# Nanobody mutations against a glycoside hydrolase family 95-like protein

A tryptophan in a surface loop was the most distinctive residue of the site examined here. It belonged to a glycoside hydrolase family 95-like protein from Cytophagales, of which the sequence below may represent a single domain. The binder was a 116-residue nanobody (VHH). All structures and binding effects in this document were computed, and none was measured.

Target sequence: MLLQSQLSDVHLLAALPAAWRTGHVSGLVARGGFVVDMDWRDGKLTKARVLSRTGAPLRLRTNQPVQVKDVAATTTTSQVYDQTQYVTSFPTKAGKTYEIVAQ

Starting nanobody sequence: EVQLVESGGGQVETGGSLRLSCQASGSTSSIFLMAWFRQRPGKEREFVATILWRGDSTTYGSSVKGRFTISRDNAKSTVYLQMNSLKPEDTAVYYCYALSVFGGSWGQGTQVTVSS

Predicted complex (target, then binder):
């Protein structure tokens, strides 16, 4: 059972160990045909890039608000235990890369 | 699910080398990445290196960059950590980690001791 697949969301940083406080990863394949690059510091996302291989709609789940550059996106919040999670949704085009900046 | 077994730990002199191995079993086709962490005496577990299970991306912790190399053999479901130019500060229990469709899995750890 994947944390990401239970909600049909791409959940940035969800599965990375807490011991990896600051780092980056590129080329991580996520469900729905997305390829993700992420940077984080002190346990918090700083930026990400998401390639949409198939053009599927993206639901992006984060533990902090984010902005998708050059895209009108819809963000909703939910409470998971004592933490606020943000779901940012937008349509994508196949082959396009989207830049995500933490706010 | 994925199970991990580390090997290759031991005692080595400062400046020496060791190669750690971590063999994965179970649902290994579902692995996204594998990584090494370590816990030095009196410290919290810290990141050492990671490699994507597909593609060419590797990333290293700053204290080991240039001295350690992570690699993989997907046919053997195994990740390696080549540790060169070892220092006493590298003394730690080294843990293998795998991220898969089932979440994160940890190995039991292997002790590396670097003597002066």
């Amino acid at each position: 059972m994947l944390l990401q697949s239970q909600l049909s969301d791409v959940h940035l940083l969800a599965a990375l160990p807490a011991a990896w406080r600051t780092g980056h990863v590129s080329g991580l394949v996520a469900r729905g045909g997305f390829v993700v690059d992420m940077d984080w510091r002190d346990g918090k996302l700083t930026k990400a890039r998401v390639l949409s291989r198939t053009g599927a709609p993206l639901r992006l789940r984060t533990n902090q608000p984010v902005q998708v550059k050059d895209v009108a996106a819809t963000t909703t919040t939910s409470q998971v235990y004592d933490q606020t999670q943000y779901v940012t949704s937008f349509p994508t085009k196949a082959g396009k890369t989207y830049e995500i900046v933490a706010q | 699910e994925v199970q991990l077994v580390e090997s290759g730990g031991g005692q080595v002199e400062t400046g020496g080398s060791l190669r750690l191995s971590c063999q994965a079993s179970g649902s290994t086709s579902s692995i996204f990445l594998m990584a090494w962490f370590r816990q030095r005496p009196g410290k919290e577990r810290e990141f050492v290196a990671t490699i994507l299970w597909r593609g060419d991306s590797t990333t290293y912790g700053s204290s080991v960059k240039g001295r350690f190399t992570i690699s993989r053999d997907n046919a053997k479901s195994t990740v390696y950590l080549q540790m060169n130019s070892l220092k006493p500060e590298d003394t730690a229990v080294y843990y293998c980690y795998a991220l898969s469709v089932f979440g994160g899995s940890w190995g039991q750890g292997t002790q590396v001791t670097v003597s002066s």

Residues were numbered sequentially along each chain, not by an antibody scheme. On the target, the tryptophan, W20, shared a loop with A15, L16, P17 and A19, while H24 through A30 lay in strands, followed by the loop residue R31.

In the starting model, binder framework residues covered much of the tryptophan loop: F37 lay against target P17, A19 and W20, R45 against A19, F47 against W20, and W106 against P17. The binder's CDR2 reached target W20 and G27, and its CDR3 reached A15 and P17. Each design was made from the best design so far and compared with it.

## 1. V101I

Binder V101, in CDR3, only grazed target M1. With V101I, the binder was likely on par with the starting design, which was retained. The isoleucine made a similarly faint contact with target Q6. In this pose, the extra methylene group apparently had little surface to cover.

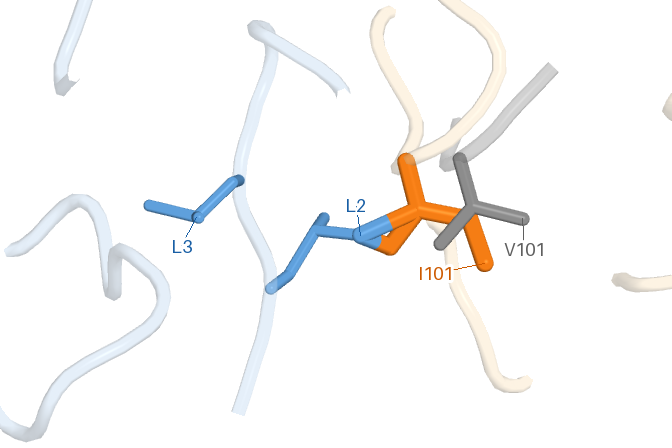
Binder mutation V101I near target L2 and L3, with the old side chain in gray, the new one in orange and target residues in blue. Each close-up shows one of several predicted models, with close polar atoms joined by dashes; the text goes by what most predictions agree on, which may be fewer bonds.

## 2. L52Y

Binder L52, in CDR2, rested against target G27. With L52Y, the binder was expected to bind more tightly, and the mutation was carried forward.

The tyrosine lay against target V25 and S26 and formed a hydrogen bond to the S26 backbone. Binder F32 also gained contact with target V29, and binder L99 with target L28. Tyrosine probably suited this strand because it combined a broad ring with a hydroxyl able to pair with the main chain, which leucine could not do.

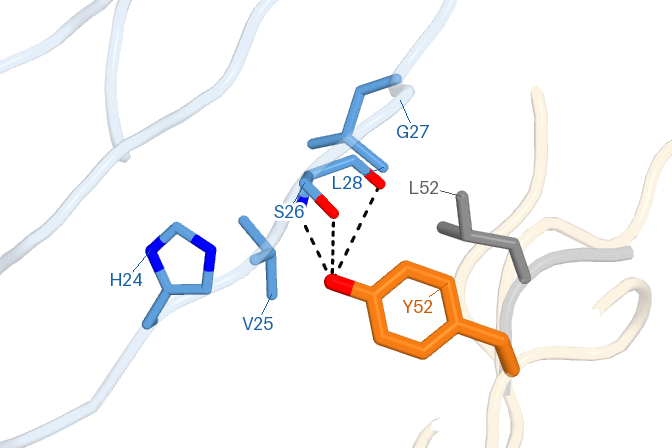
Binder mutation L52Y beside target H24, V25, S26, G27 and L28.

## 3. T50M

Binder T50, also in CDR2, touched target W20. When T50M was modeled, the complex was stabilized, and this became the best design so far.

The methionine met the same tryptophan. Binder Y52 lost its close fit against target V25 and S26 but kept its hydrogen bond. The contacts alone did not explain the gain, although a flexible, nonpolar methionine may have fitted the indole ring better than a short, partly polar threonine.

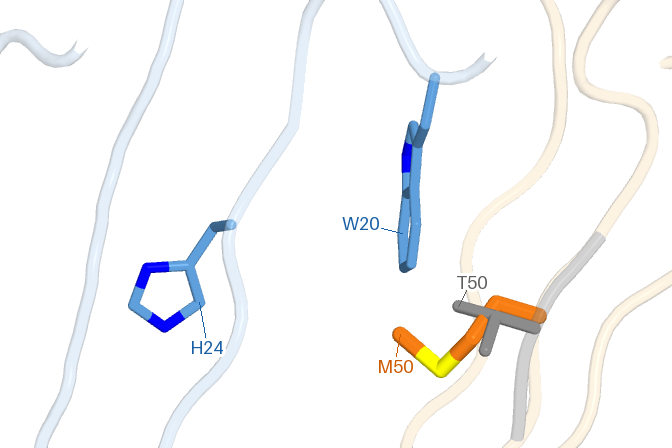
Binder mutation T50M with target W20 and H24.

## 4. F32Y

Binder F32, in CDR1, lay against target L28 and V29. Once F32Y was made, the predicted interaction was essentially preserved, and the mutation was not adopted. The tyrosine kept both contacts and added a hydrogen bond to the target V29 backbone. That bond may have done little more than repay the cost of removing the hydroxyl from water.

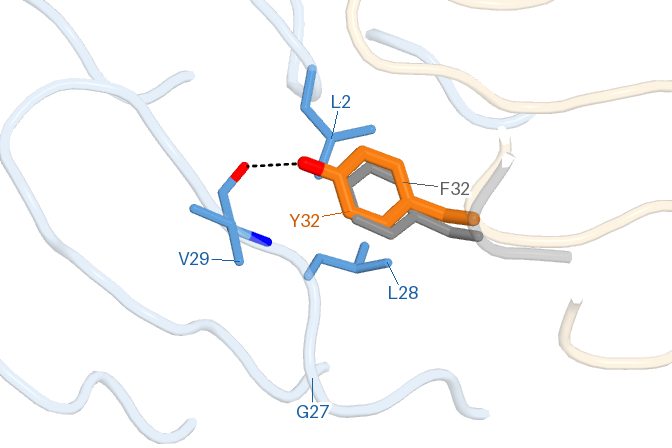
Binder mutation F32Y with target L2, G27, L28 and V29.

## 5. Y52W and F102V

Binder Y52 was hydrogen-bonded to the target S26 backbone, whereas F102, in CDR3, had no consistent contact with the target. With Y52W and F102V together, the design was likely a far poorer binder than the best design so far and was set aside.

The complex could not be modeled reliably, so no new contacts were assigned. Exchanging the tyrosine for a bulkier ring without a hydroxyl was a plausible cause, but its effect could not be separated from that of F102V.

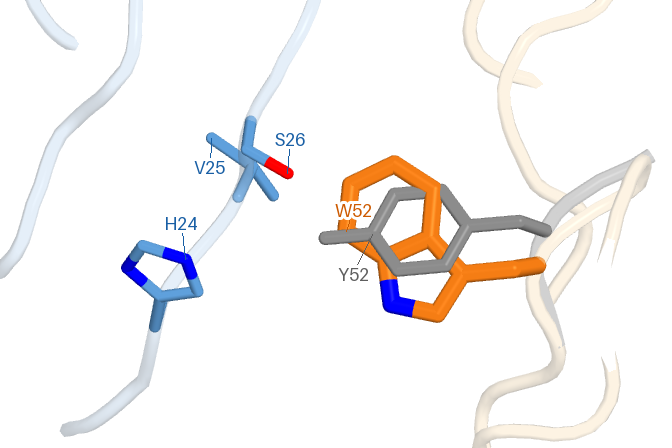
Binder mutation Y52W beside target H24, V25 and S26.

## 6. S100R

Binder S100, in CDR3, made no lasting contact with the target. With S100R, the binder was expected to bind about as tightly, and serine was kept. The arginine found no steady partner either, suggesting that its length and charge were accommodated away from the interface.

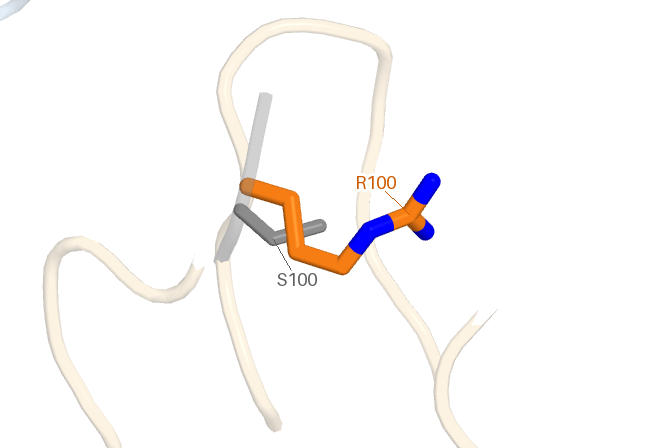
Binder mutation S100R, with no target residue near enough to be drawn.

## 7. F32N and Y97F

Binder F32 touched target L28 and V29, while Y97, in CDR3, lay against target P17 and was hydrogen-bonded to the A15 backbone. When F32N and Y97F were modeled together, the complex was greatly stabilized, and both mutations were carried forward.

N32 retained the contacts with target L28 and V29 and formed a hydrogen bond to the V29 backbone. F97 stayed against P17 but, lacking a hydroxyl, gave up the bond to A15. Elsewhere, binder Y52 regained target V25, L99 reached L16, and V101 reached V29, while binder L33 lost contact with target W20. These scattered changes suggested that the nanobody had settled differently onto the site. This comparison could not divide the credit between the mutations.

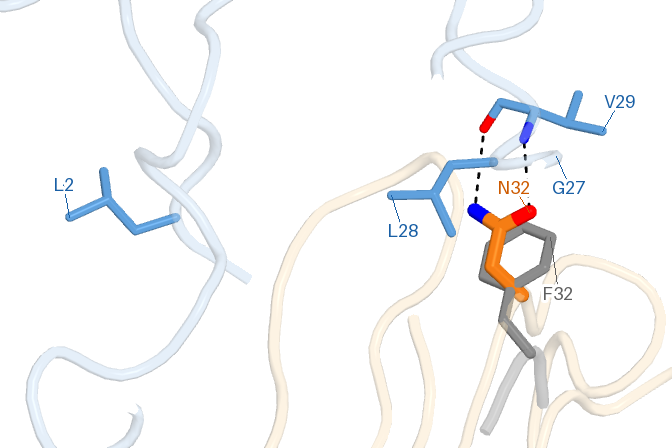
Binder mutation F32N with target L2, G27, L28 and V29.

## 8. N32Y

Binder N32 touched target L28 and V29 and was hydrogen-bonded to the V29 backbone. Once N32Y was made, the predicted interaction was severely undermined, so asparagine was retained.

The tyrosine reproduced those local contacts, including the hydrogen bond. However, binder Y52, L99 and V101 lost their contacts with target V25, L16 and V29, respectively, all of which had appeared in design 7. The larger ring may have held the nanobody away from that closer fit. Together with design 4, this suggested that the small size of asparagine mattered, and that the hydrogen bond alone was insufficient.

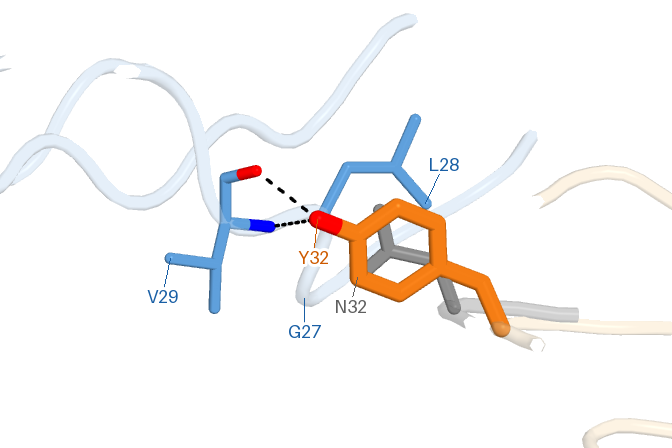
Binder mutation N32Y beside target G27, L28 and V29.

## 9. N32L

Binder N32 again began against target L28 and V29, with its bond to the V29 backbone. With N32L, the design was likely a poorer binder than the best design so far and was not kept.

The leucine touched only target L28. Binder L33 and Y52 both lost target V25, and binder V101 lost V29. Leucine roughly resembles asparagine in shape but has no side-chain amide, so the position appeared to need hydrogen-bonding ability as well as compactness.

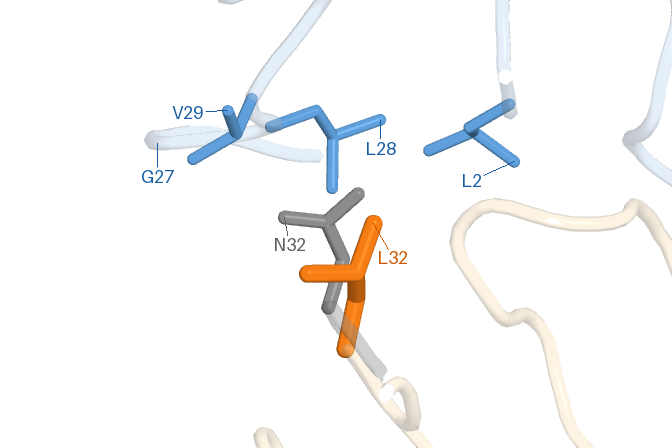
Binder mutation N32L with target L2, G27, L28 and V29.

## 10. L33Y

Binder L33, in CDR1, rested against target V25. With L33Y, the binder was expected to bind far less tightly, and leucine was retained. No dependable binding arrangement emerged. The tyrosine may have been too large for the space beside V25, although no contacts were available to support that reading.

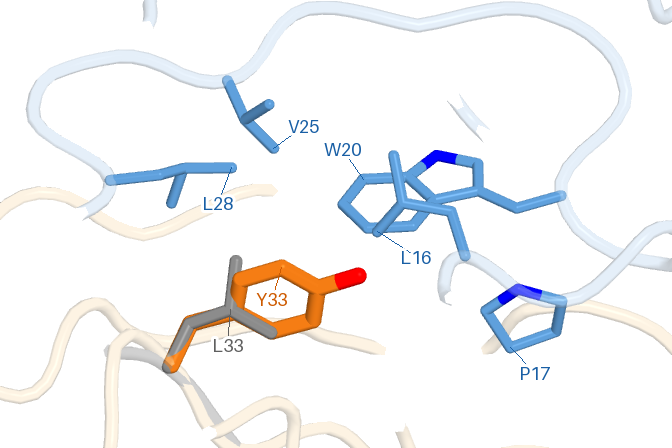
Binder mutation L33Y, overlaid on the earlier design's pose, with target L16, P17, W20, V25 and L28.

## 11. V101F

Binder V101 now lay against target V29. When V101F was modeled, the complex was destabilized, and the mutation was dropped. The phenylalanine still touched V29, so the contacts did not account for the decline. A rigid ring may simply have fitted there less well than a compact, branched side chain.

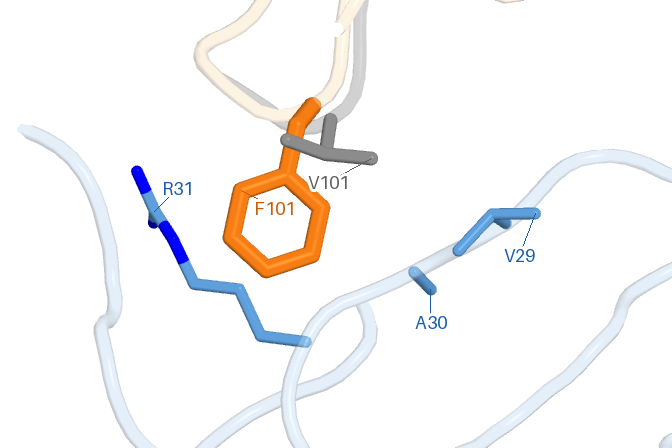
Binder mutation V101F beside target V29, A30 and R31.

## 12. L33K and Y52N

Binder L33 and Y52 both touched target V25, and Y52 was also hydrogen-bonded to the S26 backbone. Once L33K and Y52N were made, the predicted interaction was severely undermined, and neither was carried forward.

The model gave no trustworthy placement of the nanobody. Both nonpolar surfaces facing V25 had been replaced, one by a charged side chain and the other by a short polar one. Either change, or both, could have been responsible.

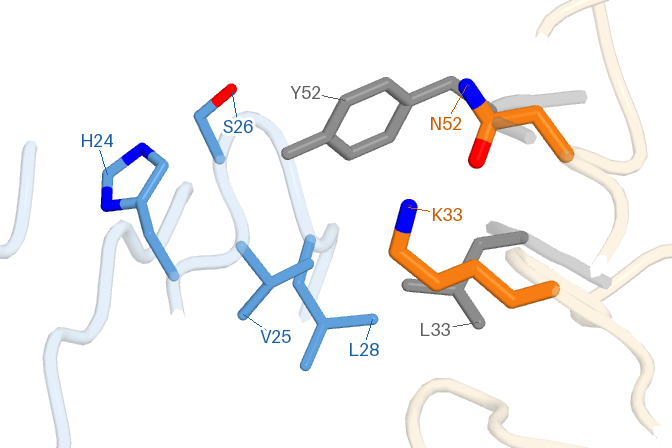
Binder mutations L33K and Y52N with target H24, V25, S26 and L28.

## 13. V101A

Binder V101 was in contact with target V29. With V101A, the design was likely a poorer binder than the best design so far, and valine was kept. The alanine only brushed target V29 and R31, probably because a methyl group was too short to maintain the contact. With design 11, this pointed to a preference for intermediate size. Isoleucine had been tolerated in design 1, but before this position had engaged V29.

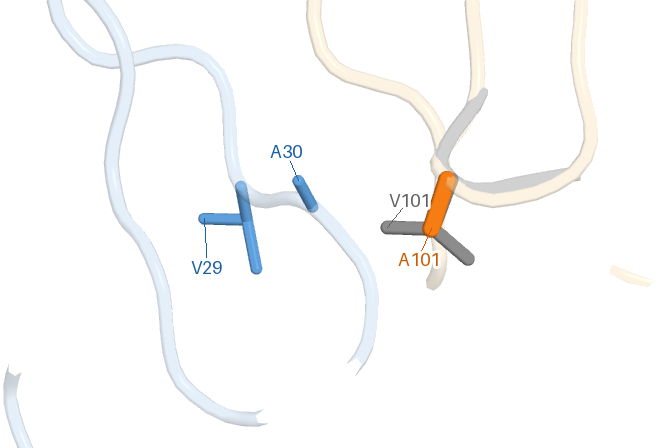
Binder mutation V101A beside target V29 and A30.

## 14. F97L

Binder F97 lay against target P17. With F97L, the binder was expected to bind much less tightly, so phenylalanine was retained.

The leucine still touched P17, but binder Y52 lost target V25, L99 lost L16, and F102 lost a contact it had acquired with R31. Aromatic faces often associate favorably with proline rings, and this pairing may have helped to position the rest of the interface.

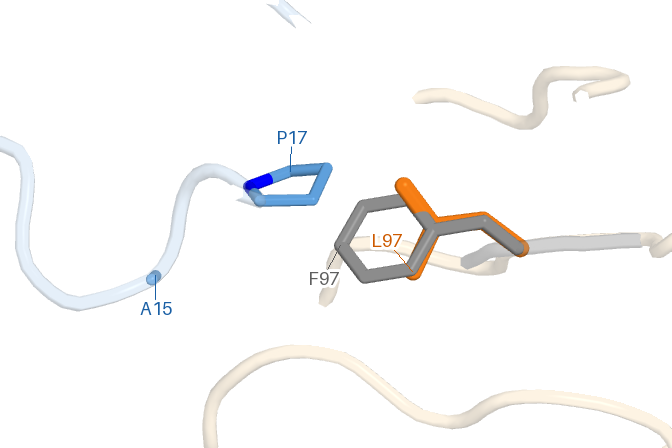
Binder mutation F97L with target A15 and P17.

## 15. N32L and F102W

Binder N32 touched target L28 and V29 and was bonded to the V29 backbone, while binder F102 rested against target R31. When N32L and F102W were modeled together, the complex was destabilized, and both were set aside.

L32 again reached only target L28, and W102 merely skimmed target Q4. Binder L33 and Y52 lost target V25, and binder L99 lost L16. Because N32L alone had caused a broadly similar decline, F102W offered no evident rescue and could not be assigned a penalty of its own.

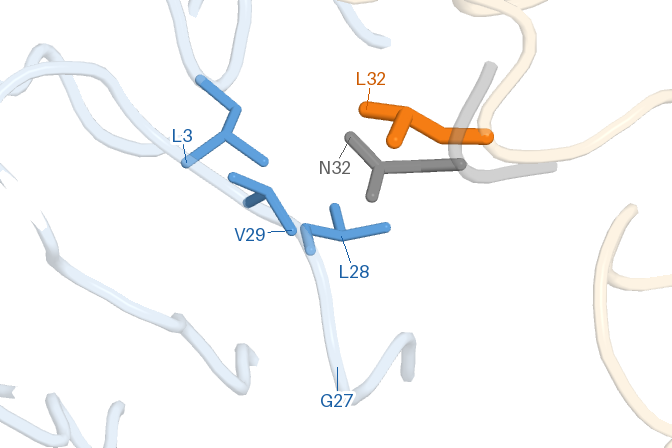
Binder mutation N32L with target L3, G27, L28 and V29.

## 16. L33N

Binder L33 sat against target V25. Once L33N was made, the predicted interaction was severely undermined, and leucine was kept.

The asparagine made only glancing contact with target W20 and V25. Neighboring binder N32 exchanged its hydrogen bond to target V29 for bonds to the S26 and G27 backbone, and binder F102 lost target R31. A polar amide probably suited this nonpolar spot poorly, and the new bonds did not compensate. With design 10, this suggested that position 33 required both hydrophobicity and moderate size.

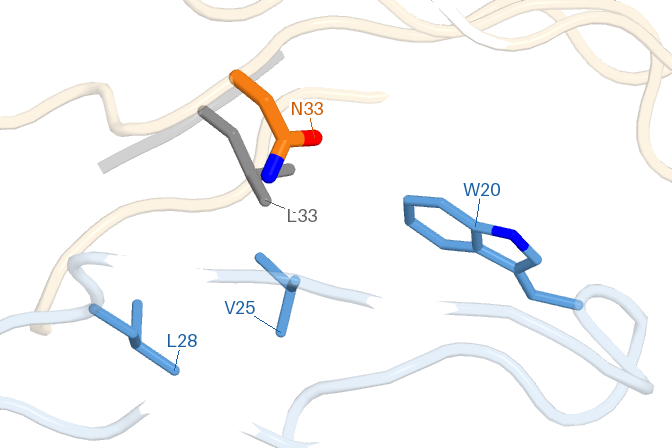
Binder mutation L33N with target W20, V25 and L28.

## 17. Y52T

Binder Y52 touched target V25 and was hydrogen-bonded to the S26 backbone. With Y52T, the design was likely a poorer binder than the best design so far, and tyrosine was retained. The threonine was left with only a faint contact to S26. Although it had a hydroxyl, it apparently lacked the reach to form the bond or cover V25.

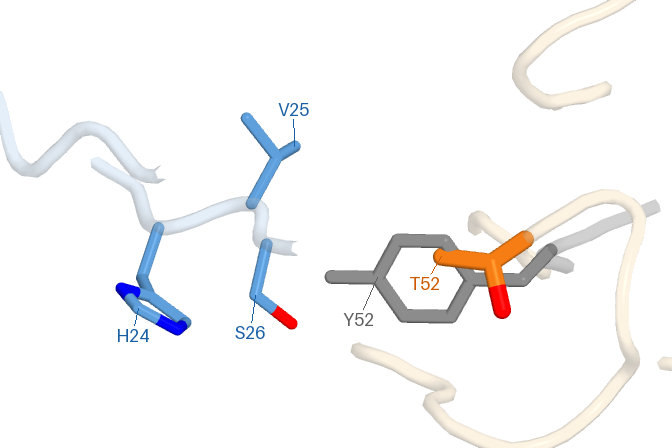
Binder mutation Y52T beside target H24, V25 and S26.

## Overall result

The best design overall was design 7, which carried F32N, T50M, L52Y and Y97F. It was predicted to bind far better than the starting nanobody, and its interface was modeled with confidence.

Final nanobody sequence: EVQLVESGGGQVETGGSLRLSCQASGSTSSINLMAWFRQRPGKEREFVAMIYWRGDSTTYGSSVKGRFTISRDNAKSTVYLQMNSLKPEDTAVYYCFALSVFGGSWGQGTQVTVSS

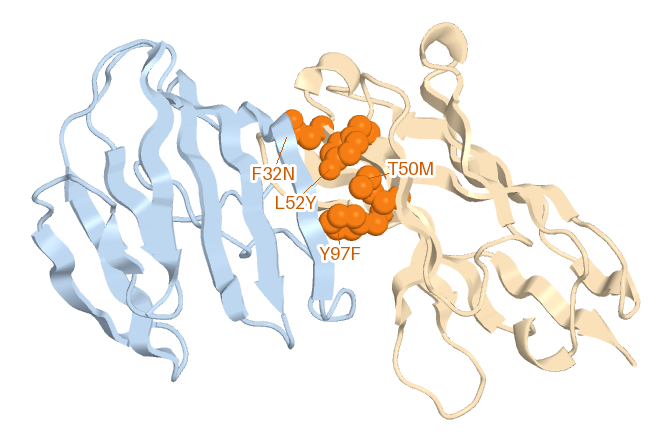
The whole final complex, with the target in pale blue, the binder in pale orange and side chains that differ from the start as orange spheres.

## What the predictions favored

The predictions favored a largely nonpolar binder surface, with selected polar groups directed at the target backbone. At the tryptophan loop, methionine was preferred to threonine at binder position 50, against target W20, and an aromatic ring was preferred to leucine at position 97, against target P17. Binder F37, R45, F47 and W106 also covered this loop, and L99 bridged target A15, L16 and L28, but none of these was varied.

Along the target strands, the favored binder residues were a compact asparagine at 32, bonded to the V29 backbone, and a tyrosine at 52, long enough to touch V25 and bond to the S26 backbone. Medium-sized aliphatic side chains were favored at 33 and 101, with leucine against target V25 and valine against target V29. Binder F102 met target R31 but was never changed alone, and position 100 appeared indifferent to the one mutation tried.

The models argued against a bulky ring or a purely nonpolar side chain at binder position 32, a large or polar residue at 33, a short residue at 52, loss of the ring at 97, and marked enlargement or trimming at 101. An added hydrogen bond did not reliably improve predicted binding, and the favored side chains were generally those that also let the surrounding contacts form.